# Side-chain replacements in an antibody Fv against a DUF982 protein

The starting design was an antibody Fv modelled against a DUF982 domain-containing protein from an unclassified Mesorhizobium. It sat across a helical surface of the target and an adjoining loop.

Target: MATHWFFPPVYVKSDRPGVTYGCNNVEGAAEELMKWTKMGPKWRKAVQLCADAFQDRVTPEEVRQAFEAAAREEGVFRD

Starting design: VH: QVQLVQSGAEVKKPGASVKVSCKAFGYTSGLVFIHWVRQAPGQGLEWVGWIDMLFGSTNYAQKFQGRVTMTRDTSISTAYMELSRLRSDDTAVYYCARSTVDDLPLDIWGQGTMVTVSS VL: DIQMTQSPSSVSASVGDRVTIACRASESIDDDLNWYQQRPGKAPQLLIYAADNLHSGVPSRFSGSGSGTDFTLTINSLQPEDFATYYCQQSDRLPWTFGGGTKLEIK

All structures and outcomes here were computed, and none was tested by experiment. Residues are numbered sequentially along each chain.

The heavy chain covered the helices. Its Phe33 and Trp50 met target Trp43, its Phe55 lay against target Ala30, Met34 and Phe54, and its Leu31 and Val101 shared target Val47. The light chain held the loop, with its Asp92 and Leu94 forming backbone hydrogen bonds to target Met39 and Thr37, respectively. Each trial began from the best design so far, called the parent.

## Trial 1: Heavy-chain phenylalanine 33 to tyrosine and tryptophan 50 to valine

This pair came out far behind in the prediction and was discarded. In the parent, both rings touched target Trp43, with Phe33 also meeting target Met34 and Trp50 meeting target Met39. The variant could not be placed reliably. Adding a hydroxyl or removing a large ring may have disturbed this nonpolar cluster.

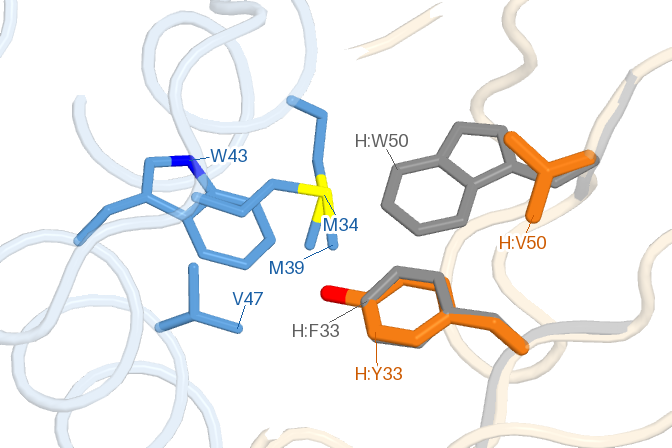
Heavy-chain Tyr33 and Val50 are overlaid on the parent's pose near target Met34, Met39 and Trp43, with old side chains gray, new ones orange and target residues blue. Each close-up shows one of several predicted models, with close polar atoms joined by dashes; the description keeps to bonds found in a majority of the models.

## Trial 2: Heavy-chain leucine 31 to asparagine

The replacement was predicted to weaken binding, so leucine stayed. Leu31 had rested against target Val47, whereas the variant had no dependable pose from which to read a cause.

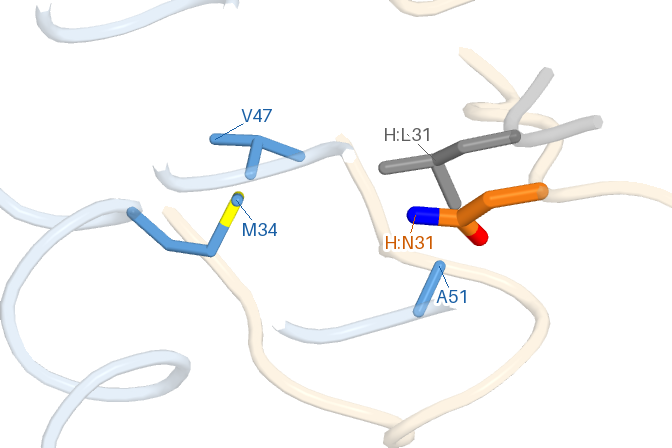
Asparagine replaces heavy-chain Leu31 near target Met34, Val47 and Ala51.

## Trial 3: Heavy-chain phenylalanine 55 to tryptophan; light-chain arginine 93 to glutamate

The prediction hardly moved, and the parent was kept. The larger Trp55 additionally reached target Val47, Cys50 and Ala51, while Glu93 settled against target Thr37 and Lys38, which arginine had only grazed. Heavy-chain Leu54, however, lost target Ala51. Broader contact did not amount to a better design.

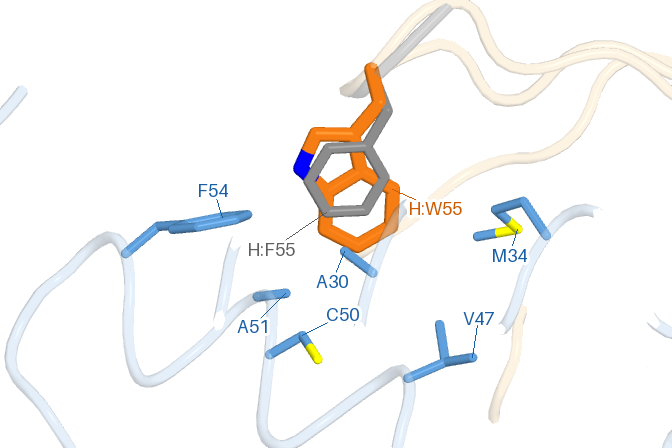
Tryptophan replaces heavy-chain Phe55 among target Ala30, Met34, Val47, Cys50, Ala51 and Phe54.

## Trial 4: Heavy-chain leucine 54 to phenylalanine

The modelled interface improved greatly, making this variant the parent. Leucine had touched only target Ala51, but the ring extended to target Phe54 and Gln55, suggesting better coverage of the helix. Nearby, heavy-chain Phe55 gained target Ala51, and the backbone of heavy-chain Leu31 formed a hydrogen bond to target Gln48.

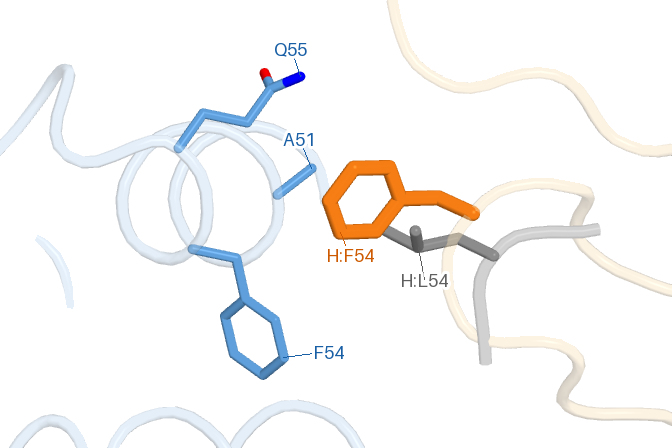
Phenylalanine replaces heavy-chain Leu54 beside target Ala51, Phe54 and Gln55.

## Trial 5: Light-chain aspartate 92 to leucine and arginine 93 to tyrosine

Together these were predicted to strengthen binding, and both were carried forward. In the parent, Asp92 formed a salt bridge with target Lys38, and Arg93 touched target Thr37. Both new residues lay against Lys38, and Leu92 made a backbone hydrogen bond with target Met39. Lysine's long hydrocarbon stem may explain why uncharged neighbors suited it.

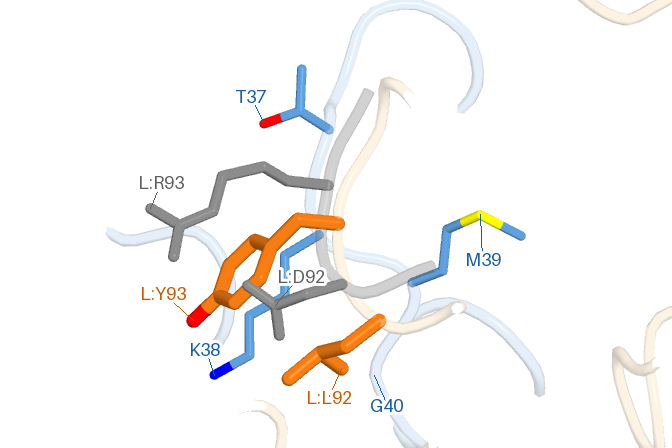
The new light-chain Leu92 and Tyr93 appear with target Thr37 through Gly40.

## Trial 6: Heavy-chain phenylalanine 54 to leucine

This reversal came out about level in the prediction, and phenylalanine remained. Leucine kept target Ala51 but gave up target Phe54 and Gln55, while heavy-chain Phe55 lost target Cys50. The contacts did not explain why the ring mattered less in this parent.

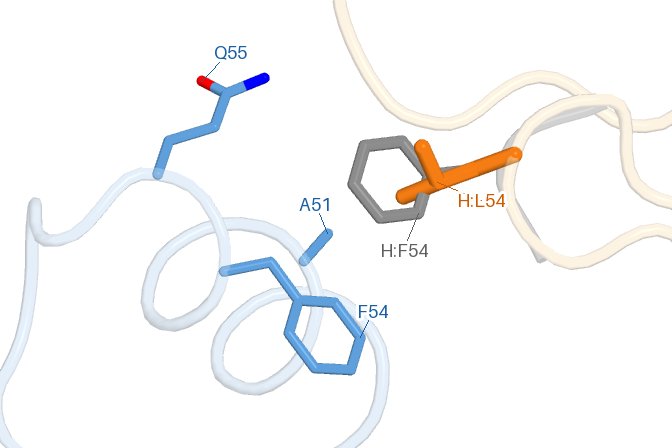
Leucine replaces heavy-chain Phe54 beside target Ala51, Phe54 and Gln55.

## Trial 7: Heavy-chain aspartate 103 to threonine; light-chain leucine 94 to lysine

The variant came out ahead in the prediction and became the parent. Lys94 preserved leucine's backbone bond to target Thr37 and contact with target Met39, and added hydrogen bonds to the target backbone at Met34 and Trp36. Heavy-chain Phe33 lost target Trp43, and position 103 made no lasting contact in either form. Lysine's amino group suits exposed carbonyl oxygens, making it the likelier contributor, although it was not tested alone.

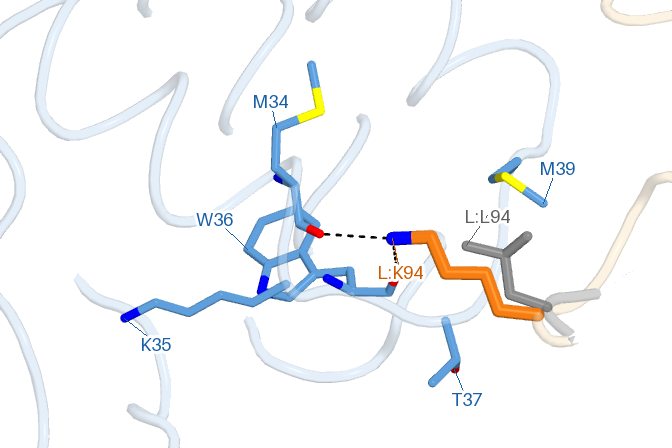
Lysine replaces light-chain Leu94 near target Met34, Trp36, Thr37 and Met39.

## Trial 8: Heavy-chain leucine 31 to asparagine and aspartate 102 to glutamate

The modelled interface deteriorated, and neither replacement was kept. Asn31 only brushed target Val47 and Ala51, where leucine had nestled, and Glu102 lacked the earlier backbone hydrogen bond to target Arg44. Heavy-chain Phe55 and Val101 also lost target Met34 and Gln48, respectively, suggesting a wider loosening.

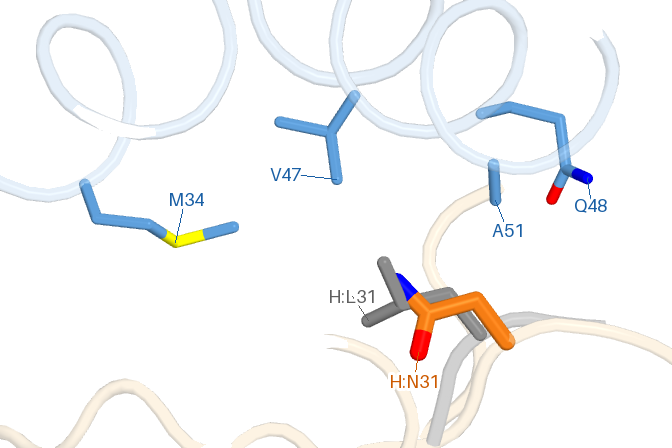
Asparagine replaces heavy-chain Leu31 near target Val47, Gln48 and Ala51.

## Trial 9: Heavy-chain aspartate 102 to valine; light-chain tryptophan 96 to valine

Predicted binding was essentially unchanged, so the parent stood. Position 102 lost its backbone hydrogen bond to target Arg44, and Val96 scarcely reached target Met39, which tryptophan had contacted. Neither interaction appeared indispensable.

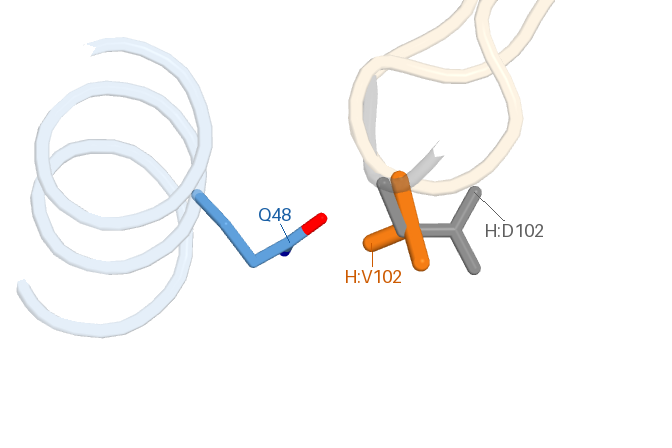
Valine replaces heavy-chain Asp102 near target Gln48.

## Trial 10: Heavy-chain leucine 31 to tryptophan; light-chain lysine 94 to threonine

This combination was predicted to weaken binding sharply and was dropped. Trp31 kept target Val47 and exchanged Ala51 for Ala30, Met34 and Cys50. Meanwhile, heavy-chain Phe54 lost target Ala51, and heavy-chain Phe55 lost target Met34 and Cys50, as though the bulky ring had displaced them. Thr94 retained only the backbone bond to target Thr37, so either replacement could have been costly.

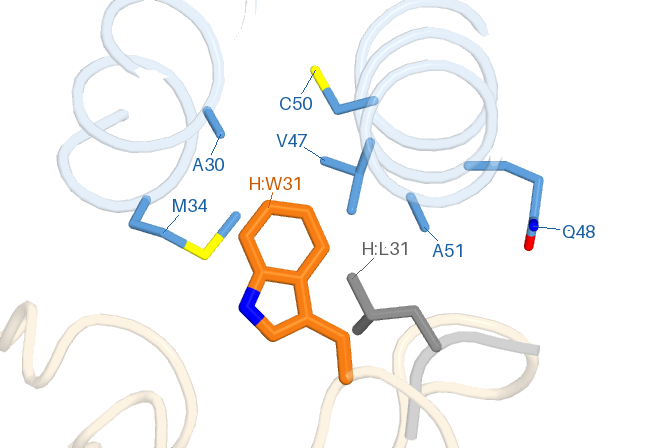
Tryptophan replaces heavy-chain Leu31 among target Ala30, Met34, Val47 and Cys50.

## Trial 11: Heavy-chain glycine 30 to histidine, leucine 31 to serine and valine 101 to aspartate; light-chain tryptophan 96 to valine

In the prediction this variant fell far behind the parent, which was retained. His30 gained a hydrogen bond to target Gln48, but Ser31 merely skimmed target Val47 and Ala51, and Val96 hardly met target Met39. Asp101 kept target Gln48 while losing Arg44 and Val47. Stripping nonpolar cover from Val47 was a plausible cause, especially as Val96 had been tolerated in trial 9.

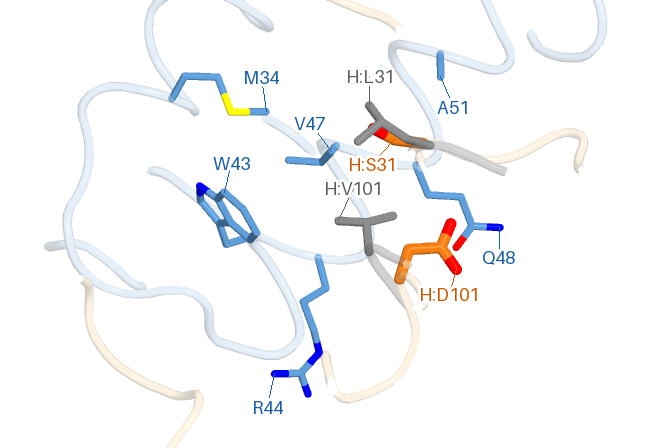
The new heavy-chain Asp101 and Ser31 appear with target Arg44, Val47, Gln48 and Ala51.

## Trial 12: Heavy-chain phenylalanine 54 to leucine; light-chain aspartate 30 to serine, leucine 92 to glycine and lysine 94 to leucine

Binding was predicted to weaken, and the set was rejected. Leu54 lost target Phe54, Gly92 lost target Lys38, and Ser30 gave up a faint contact with that lysine. Leu94 could not make the side-chain hydrogen bonds to target Met34 and Trp36. The backbone pairing with the loop survived, suggesting that side chains added something beyond it.

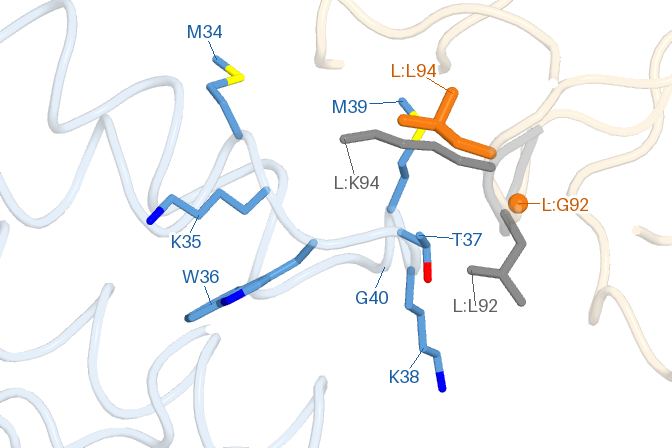
The new light-chain Leu94 and Gly92 appear with target Met34 through Gly40.

## Trial 13: Heavy-chain serine 57 to arginine; light-chain tryptophan 96 to glycine

The modelled interface deteriorated severely, leaving the parent in place. Arg57 kept serine's contact with target Met34 and added a salt bridge to target Glu31. However, Gly96 lost target Met39, and heavy-chain Phe55 lost target Cys50. Glycine may have left a cavity, or arginine may have disturbed its neighbors.

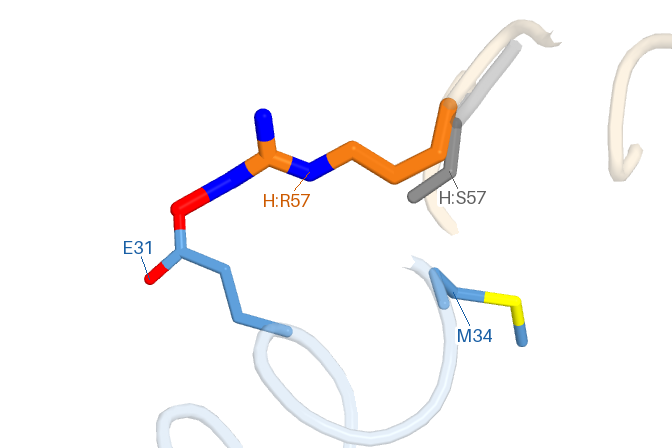
Arginine replaces heavy-chain Ser57 beside target Glu31 and Met34.

## Trial 14: Light-chain tryptophan 96 to methionine

Methionine made little difference to the prediction and was not adopted. It touched target Met39 as tryptophan had, implying that this contact did not require an aromatic ring.

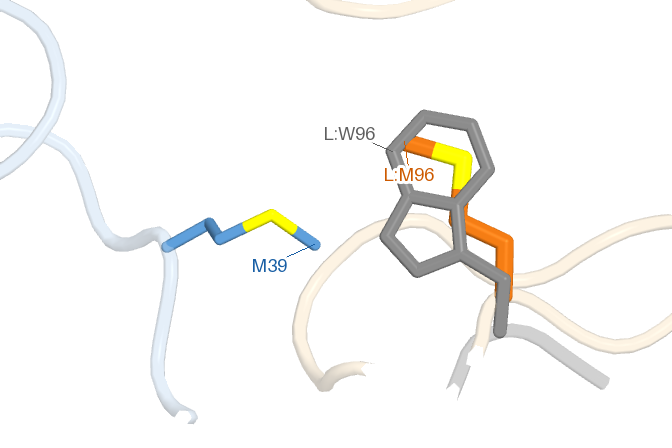
Methionine replaces light-chain Trp96 beside target Met39.

## Trial 15: Light-chain leucine 92 to phenylalanine

Phenylalanine came out behind in the prediction, so leucine stayed. Both residues lay against target Lys38 and made the backbone bond with target Met39, leaving the difference unexplained by contacts.

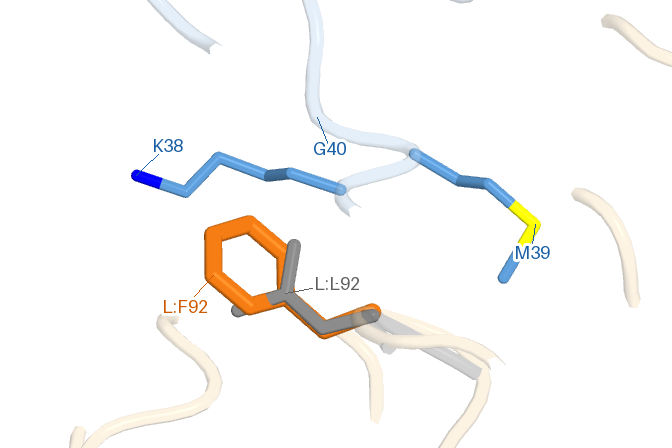
Phenylalanine replaces light-chain Leu92 beside target Lys38, Met39 and Gly40.

## Trial 16: Heavy-chain leucine 31 to asparagine, aspartate 52 to serine, threonine 100 to glycine and proline 105 to alanine

The modelled interface improved, and all four replacements were kept. Asn31 held target Ala51 but not Val47, and Ser52 lost aspartate's contact with target Met34. Positions 100 and 105 had no persistent target contact before or after. Heavy-chain Phe33 regained target Trp43, while heavy-chain Val101 lost target Gln48. These contacts did not readily explain the gain. Since variants with Asn31 had fallen behind earlier, the accompanying replacements may have reshaped the binding loops.

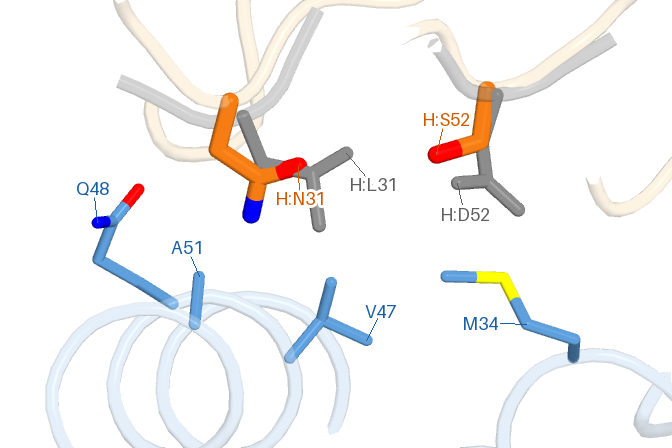
The new heavy-chain Asn31 and Ser52 appear with target Met34, Val47, Gln48 and Ala51.

## The final design and what the target favors

The best design came from trial 16 and finished far ahead of the start in the prediction, with a confidently modelled interface. It carried the new heavy-chain residues Asn31, Ser52, Phe54, Gly100, Thr103 and Ala105, together with light-chain Leu92, Tyr93 and Lys94.

Final design: VH: QVQLVQSGAEVKKPGASVKVSCKAFGYTSGNVFIHWVRQAPGQGLEWVGWISMFFGSTNYAQKFQGRVTMTRDTSISTAYMELSRLRSDDTAVYYCARSGVDTLALDIWGQGTMVTVSS VL: DIQMTQSPSSVSASVGDRVTIACRASESIDDDLNWYQQRPGKAPQLLIYAADNLHSGVPSRFSGSGSGTDFTLTINSLQPEDFATYYCQQSLYKPWTFGGGTKLEIK

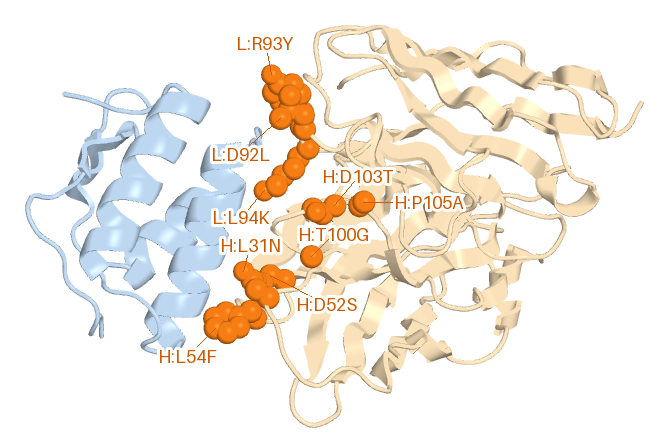
The final complex shows the target in pale blue, the binder in pale orange and side chains that differ from the start as orange spheres.

On the helices, the predictions favored aromatic and nonpolar cover. Heavy-chain Phe33 and Trp50 met target Met34, Met39 and Trp43, while heavy-chain Phe54 and Phe55 covered the patch around target Ala51, although the advantage of a ring at position 54 depended on the parent. Heavy-chain Val101 and Leu104 lay against target Arg44, which also formed a salt bridge with light-chain Asp32.

At the target loop, the predictions favored backbone pairing supported by light-chain side chains: leucine at 92 and tyrosine at 93 against target Lys38, and lysine at 94 donating hydrogen bonds to the target backbone. Light-chain position 96 accepted nonpolar residues of several sizes.

The predictions disfavored phenylalanine at light-chain 92, and favored asparagine at heavy-chain 31 only with its companions from trial 16. The largest setbacks came from combinations that altered heavy-chain Phe33 and Trp50 together, or that included heavy-chain Trp31, heavy-chain Asp101, or heavy-chain Arg57 with light-chain Gly96. In these variants, a new hydrogen bond or salt bridge did not make up for the accompanying losses of nonpolar contact.